# Side-chain changes in a minibinder against a RelE/ParE family toxin

The target was a type II toxin-antitoxin system RelE/ParE family toxin from Enterobacterales.

Target sequence: MNEDEDEVEVYVVSAFSEKAQKEAVSDDSLLKAAEEIVNGLIDANLSGSLVKKRIASGNRNTGRSDGNRAIVSIKRGKKLFYLYLFSKKEKDNITKKELKALKEFGELMFSYSDEQLNDMVSKGVLRKL

Starting minibinder: DDDEMTEEELAELKEVKEAEAAAKNLLKVKKKYGKKAKGTKAYKKAAANLKKKSKIAKKIFKKNKNNLRVQVAKVKFKPLKVEVAQ

Predicted starting complex, target first:
Amino acid sequence: MNEDEDEVEVYVVSAFSEKAQKEAVSDDSLLKAAEEIVNGLIDANLSGSLVKKRIASGNRNTGRSDGNRAIVSIKRGKKLFYLYLFSKKEKDNITKKELKALKEFGELMFSYSDEQLNDMVSKGVLRKL
Amino acid sequence: DDDEMTEEELAELKEVKEAEAAAKNLLKVKKKYGKKAKGTKAYKKAAANLKKKSKIAKKIFKKNKNNLRVQVAKVKFKPLKVEVAQ
């Protein structure tokens, strides 16, 4: 009766949101990228449920054409978490230390119930798009 | 070397772990005493400790917005506080 198989819930951790504002990465860009990720359009599969995705942005008047890169965890196409945003000007790729932390981060996000996620949104820990 | 945490970062993560432990302890007290937990001395002590540790942790989270390890710890801690408040 009620179908939820076509809808992905997209969450953004607060630190990602702050970075996205600085990099002029819009919510529309994040929603578009999330649809692409669910459909298998990713730049790299980093580890099981962690993917890397180039995100179109923002600072075009700086003369830099390279986009931002988001590290995203996704659980079976139903919940997608934007965990970490970086630009090419900051680094070429994430480090092994960062990858280890991001794997833990993704698993943590998968462990929360819908009620926990909703309350984290109300408390400003997460933003739901 | 690039993977090593500073002494300050280690100390701050320790403080956040203590806040996490305080929240888990309060949850244990709530489970032990059920609906009457809030009236017990054990609850009042655990809640006061969590309040103190939470204040410290919040400052650490605010100071370290660009530190991935601290932000993971924040996301780990915040749901425990929510669960305690239920």

All structures and binding effects here are computed predictions that only experiments could confirm.

## 1. p.Glu4Met + p.Arg69Gln + p.Lys76Leu

This combination was predicted to be damaging relative to the starting design, the initial lead. On the binder's third helix, Arg69 had rested against the toxin's like-charged Lys97, while Lys76 had paired with toxin Glu104 and packed against Leu108. Glu4, in a binder loop, had only grazed Lys97. The variant had no reliable bound model, and no single mutation could be blamed.

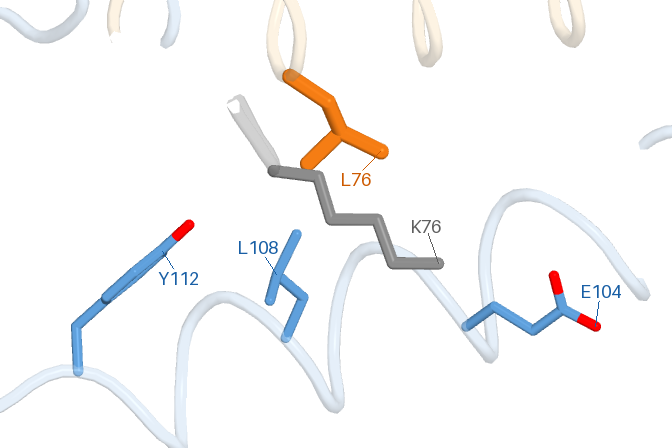
The binder's p.Lys76Leu beside toxin Glu104, Leu108 and Tyr112, with the old side chain gray, the new one orange and toxin residues blue. Only one of the repeated predictions is pictured each time, with dashes for its possible hydrogen bonds; the text follows the consensus of the predictions, so the two can differ.

## 2. p.Arg69Ala + p.Gln71Tyr + p.Lys74Arg

The variant was expected to be a weaker binder than the current lead. Besides trimming Arg69, it enlarged two third-helix residues: Gln71, which had packed against toxin Ala15, and Lys74, which had hydrogen-bonded to toxin Ser14. Crowding was one possible cause, but the binder's placement was too uncertain to tell.

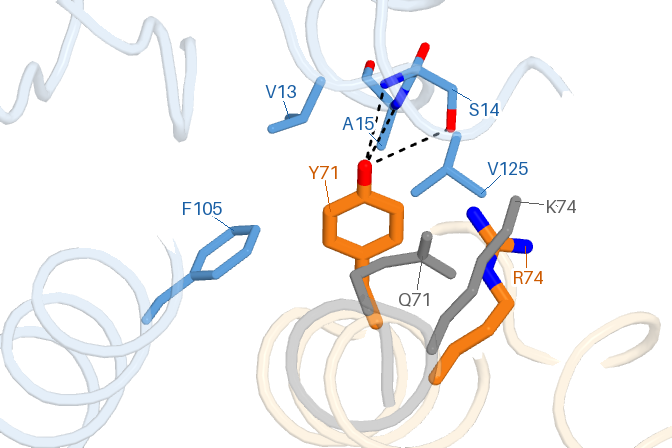
Binder mutations p.Gln71Tyr and p.Lys74Arg with toxin Val13, Ser14, Ala15, Phe105 and Val125.

## 3. p.Lys58Leu

Leucine here was predicted to be tolerated. Position 58, on the binder's second helix, made no lasting toxin contact with either side chain. A salt bridge appeared elsewhere, between binder Glu9 and toxin Lys97, but the current lead was kept.

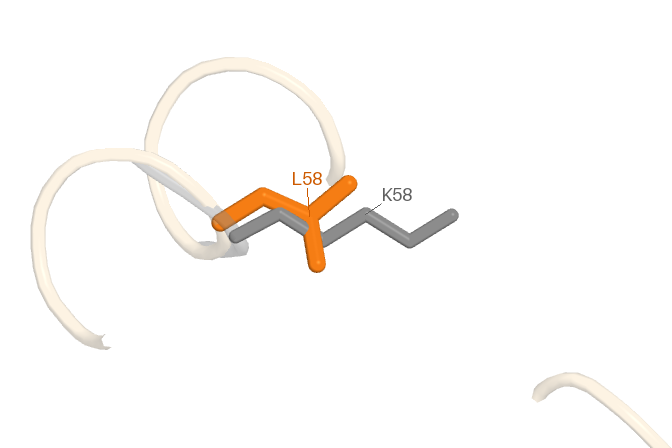
The binder's p.Lys58Leu, with no toxin residue near enough to show.

## 4. p.Asp3Ser

This loop mutation made little difference to predicted binding and was not retained. Asp3 had leaned on toxin Lys97, whereas serine found no steady partner. Binder Leu68 also lost touch with toxin Phe105, suggesting that neither contact was essential.

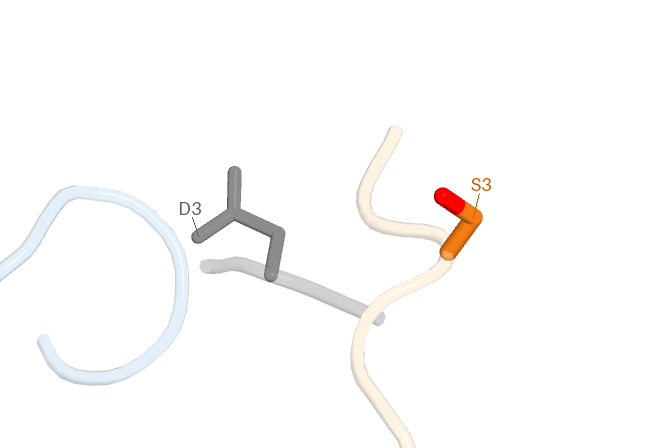
The binder's p.Asp3Ser, with the old binder superimposed on the new pose and no toxin residue within drawing range.

## 5. p.Val72Leu

The larger side chain was predicted to be neutral, so valine stayed. Both residues packed from the third helix against toxin Glu104 and Phe105. The site apparently had room for another carbon but offered no new partner for it.

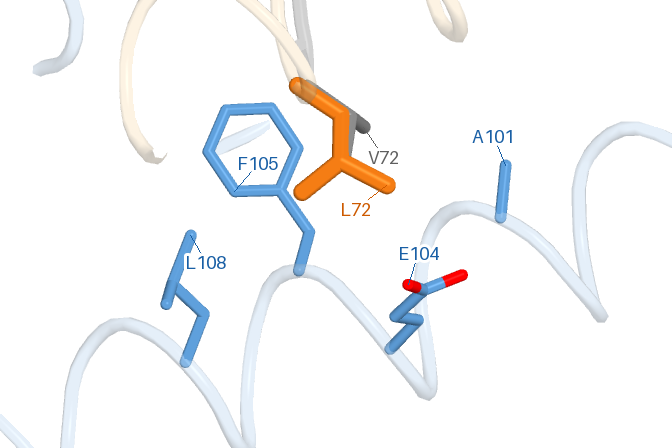
The binder's p.Val72Leu among toxin Ala101, Glu104, Phe105 and Leu108.

## 6. p.Lys78Arg

Expected to bind about as well as the current lead, this variant was set aside. Arginine kept the positive charge and, like lysine, packed from the third helix against toxin Val125. The binder's Glu9 gained a salt bridge to toxin Lys97, while its Asp3, Leu68 and Val82 lost contact with toxin Lys97, Phe105 and Asp119, respectively.

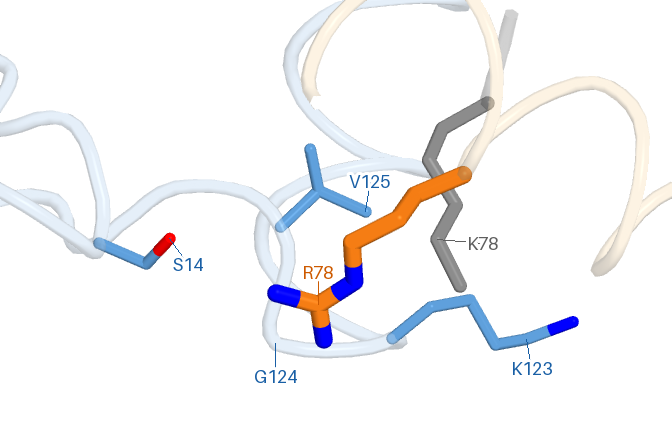
The binder's p.Lys78Arg near toxin Ser14, Lys123, Gly124 and Val125.

## 7. p.Glu83Ser

Serine was predicted to be tolerated, and the current lead stood. Neither side chain at this position late in the third helix held on to the toxin. The salt bridge from binder Lys76 to toxin Glu104 disappeared without evident cost.

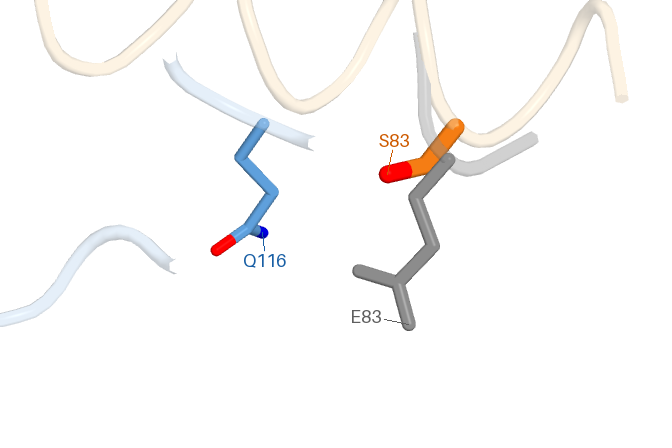
The binder's p.Glu83Ser with toxin Gln116.

## 8. p.Lys76Asn

This mutation was predicted to destabilize the complex. Lysine had offered a charged tip to toxin Glu104 and a long hydrocarbon stem to Leu108. Short, neutral asparagine is poorly suited to either role, which may explain why no dependable binding arrangement emerged.

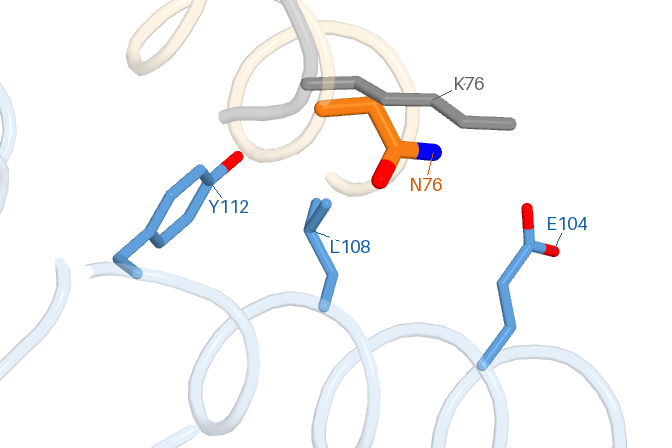
The binder's p.Lys76Asn with toxin Glu104, Leu108 and Tyr112, the variant superimposed on the earlier design's pose.

## 9. p.Glu4Gln + p.Lys65Asn + p.Gln71Leu

Together, these mutations were predicted to be severely damaging. Lys65, in the loop before the binder's third helix, had packed against toxin Glu18 and formed a salt bridge with it. Binder Gln71 had touched toxin Ala15, and binder Glu4 had brushed Lys97. Losing the charge pair was a plausible contributor, but the mutations were not separated and the variant could not be placed with confidence.

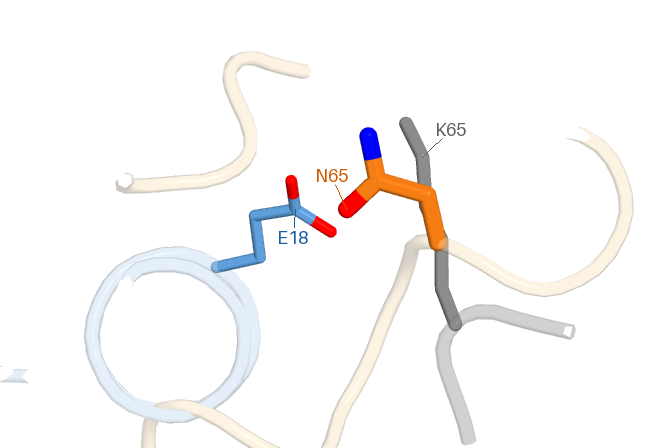
The binder's p.Lys65Asn with toxin Glu18, the variant overlaid on the earlier design's pose.

## 10. p.Met5Thr

Predicted binding was essentially unchanged, and the mutation was dropped. Methionine in this binder loop had scarcely reached toxin Lys97, whereas threonine hydrogen-bonded to it, and binder Glu9 added a salt bridge. Those gains may have been offset as binder Leu68, Pro79 and Val82 lost packing against toxin Phe105, Tyr112 and Asp119, respectively.

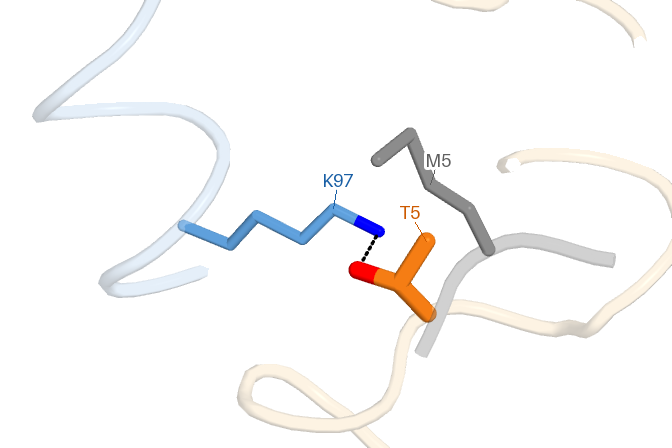
The binder's p.Met5Thr beside toxin Lys97.

## 11. p.Lys76Ile

With isoleucine here, the design was expected to be a weaker binder. A hydrophobic residue might seem a good match for toxin Leu108, but isoleucine lacks the reach and charge with which lysine also met Glu104. As with asparagine, the modelled complex was unreliable.

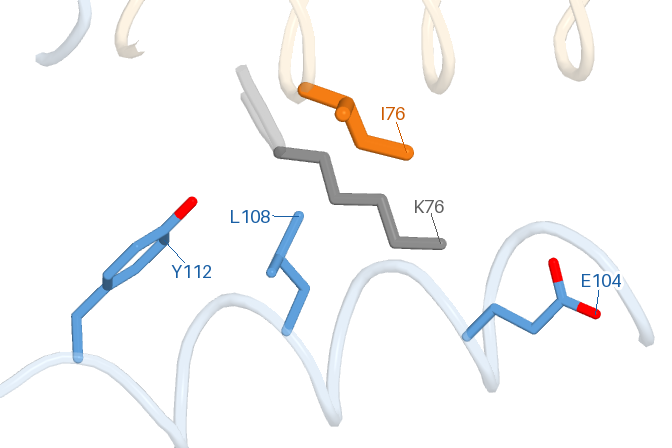
The binder's p.Lys76Ile facing toxin Glu104, Leu108 and Tyr112.

## 12. p.Leu68Ile

This swap was predicted to be advantageous, and the variant became the current lead. From the third helix, Leu68 had nestled among toxin Tyr84, Glu98, Ala101, Leu102 and Phe105. Isoleucine kept all of these except Phe105. Branching closer to the backbone may have suited this largely hydrophobic pocket, though the contacts alone did not explain the gain.

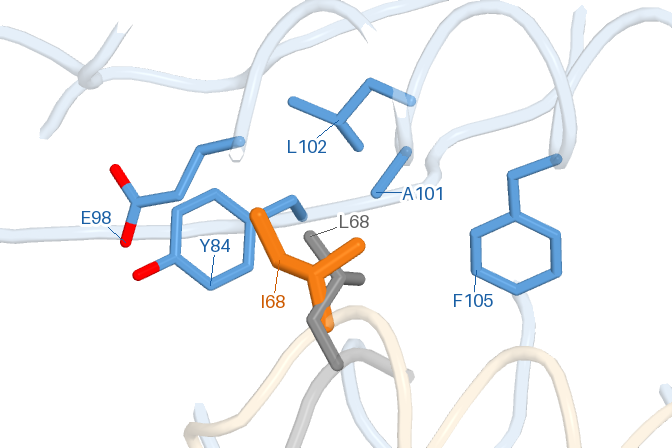
The binder's p.Leu68Ile surrounded by toxin Tyr84, Glu98, Ala101, Leu102 and Phe105.

## 13. p.Lys76Leu

Tried alone on the Ile68 lead, leucine was predicted to destabilize the complex greatly, and no convincing bound model remained. In this lead, Lys76 had packed against toxin Leu108 without a steady salt bridge to Glu104, so that bridge could not be the whole story. All the replacements at this position were shorter and uncharged, suggesting that length, positive charge or both mattered.

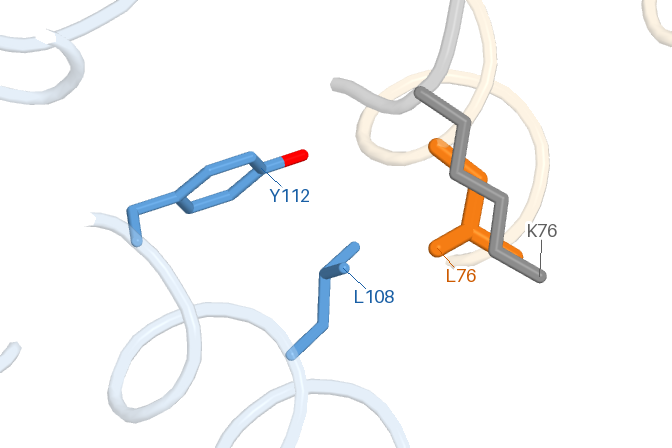
The binder's p.Lys76Leu next to toxin Leu108 and Tyr112.

## 14. p.Pro79Arg

Arginine was predicted to stabilize the complex substantially and joined Ile68 in the current lead. Pro79 had packed only against toxin Met120 in the preceding lead, while arginine also reached Tyr112. Its long side chain can lie along aromatic and other nonpolar surfaces, and removing proline may also have relieved strain in the third helix. The gain came even though binder Lys65 lost its packing against toxin Glu18.

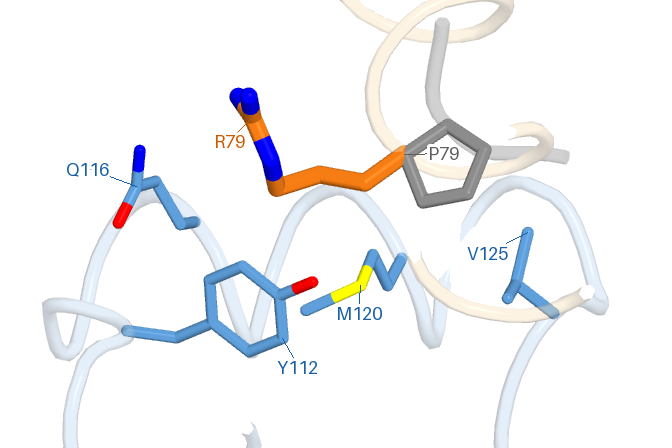
The binder's p.Pro79Arg with toxin Tyr112, Gln116, Met120 and Val125.

## 15. p.Asp3Glu

The longer acid was predicted to be tolerated but was not adopted. Aspartate had skimmed toxin Lys96 and Lys97, and glutamate merely added a glancing contact with Thr95. Like the earlier serine, it suggested that this loop position contributed little.

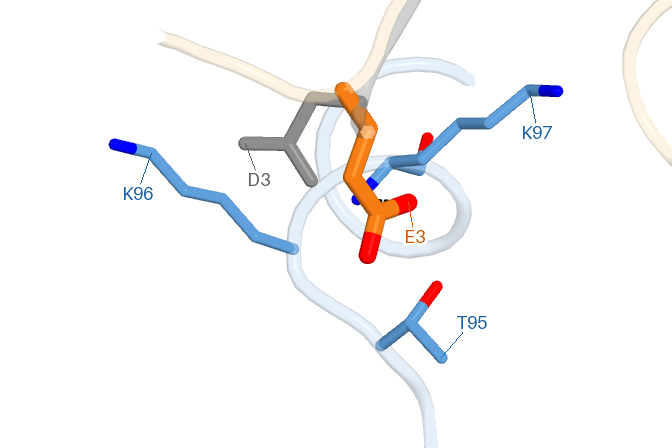
The binder's p.Asp3Glu near toxin Thr95, Lys96 and Lys97.

## 16. p.Leu10Lys + p.Gln71Asn + p.Val84Ala

This set was predicted to be neutral, leaving the current lead in place. Binder positions 10 and 84, on the first and third helices, had no steady toxin contacts before or after. Asn71 kept glutamine's packing against toxin Ala15 and added Phe105, without a net benefit in this combination.

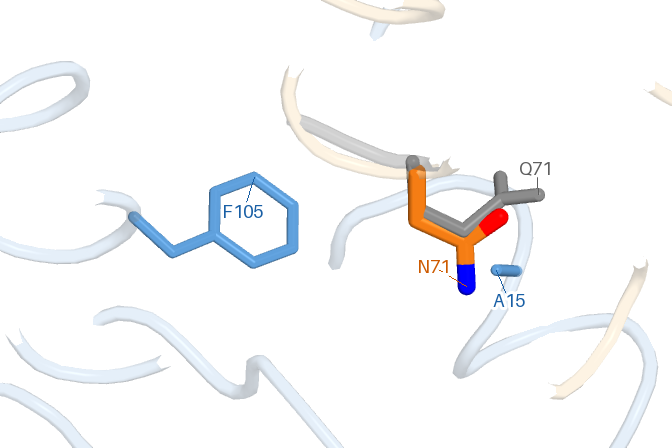
The binder's p.Gln71Asn with toxin Ala15 and Phe105.

## 17. p.Glu9Gln

Removing this charge was predicted to be damaging. In the current lead, Glu9 on the first helix formed a salt bridge with toxin Lys97. Glutamine, similar in size but neutral, made no persistent contact, which pointed to the charge as the useful feature.

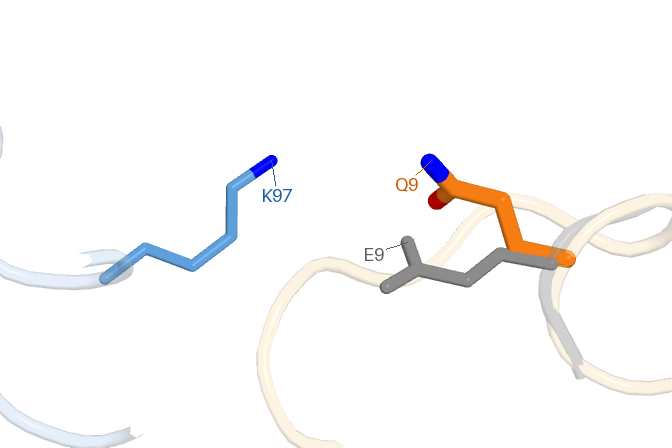
The binder's p.Glu9Gln opposite toxin Lys97.

## 18. p.Glu12Gln + p.Leu27Ile + p.Gln71Asn

The variant was expected to be a stronger binder, and all three mutations entered the current lead. Asn71 again touched toxin Phe105 as well as Ala15, while first-helix positions 12 and 27 stayed clear of steady contact. Binder Val72 regained packing against toxin Glu104, and binder Lys76 recovered its salt bridge to that residue. Since Asn71 had also been part of a neutral variant and was never tried alone, the credit belonged to the combination.

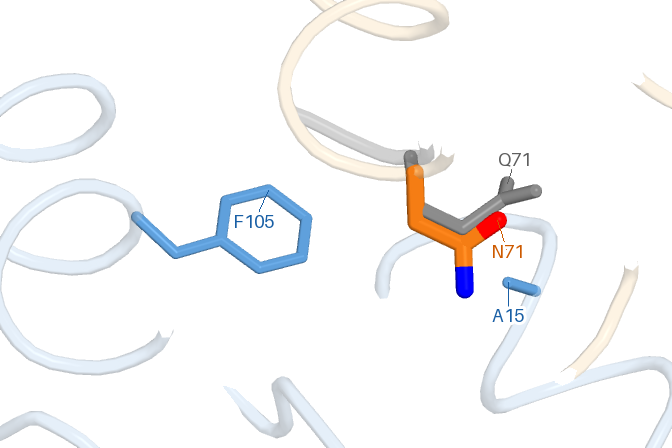
The binder's p.Gln71Asn alongside toxin Ala15 and Phe105.

## 19. p.Asn66Trp

Tryptophan was predicted to be tolerated and was not carried forward. Asn66, in the loop before the third helix, had lightly touched toxin Lys19 and Tyr84. The large ring packed against Lys19, but binder Val72 and Lys76 lost their contacts with toxin Glu104, perhaps cancelling any benefit.

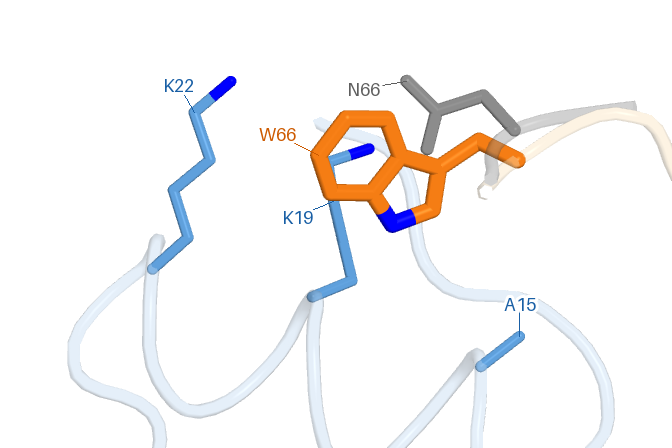
The binder's p.Asn66Trp near toxin Ala15, Lys19 and Lys22.

## What the predictions favor

The best design was variant 18, carrying p.Glu12Gln + p.Leu27Ile + p.Leu68Ile + p.Gln71Asn + p.Pro79Arg. It was expected to be a much stronger binder than the starting design, and its interface was modelled with confidence.

Final minibinder: DDDEMTEEELAQLKEVKEAEAAAKNLIKVKKKYGKKAKGTKAYKKAAANLKKKSKIAKKIFKKNKNNIRVNVAKVKFKRLKVEVAQ

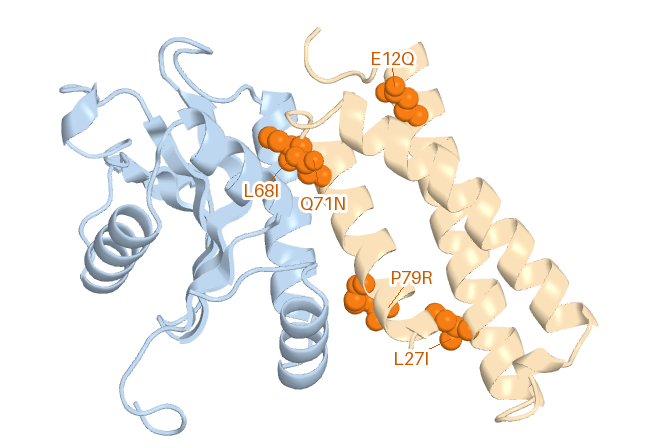
The final complex, with the toxin pale blue, the binder pale orange and side chains that differ from the start as orange spheres.

The predictions favored a third helix that laid nonpolar surface along the toxin. Isoleucine was preferred to leucine at binder position 68, in the pocket of toxin Tyr84, Glu98, Ala101 and Leu102. Binder Asn71, Val72 and Val75 covered toxin Phe105, with Val75 extending to Leu108 and Tyr112, and leucine also fitted at 72. Farther along, arginine was strongly preferred to proline at 79, against toxin Tyr112 and Met120. Binder Lys78 rested on toxin Val125, and binder Val82 on Asp119 and Lys123.

Complementary charges bordered this strip. Binder Glu9 paired with toxin Lys97, binder Lys65 and Lys74 with Glu18, and binder Arg69 and Lys76 with Glu104. Single mutations supported keeping an acid at 9 and a long, positive side chain at 76, whereas positions 65, 69 and 74 were changed only in combinations, all predicted to be damaging.

The changes tried at binder positions 3, 5, 58, 66 and 83 offered little. The clearest things to avoid, according to the predictions, were neutralizing Glu9, keeping proline at 79, and replacing Lys76 with a shorter, uncharged residue, whether polar or hydrophobic.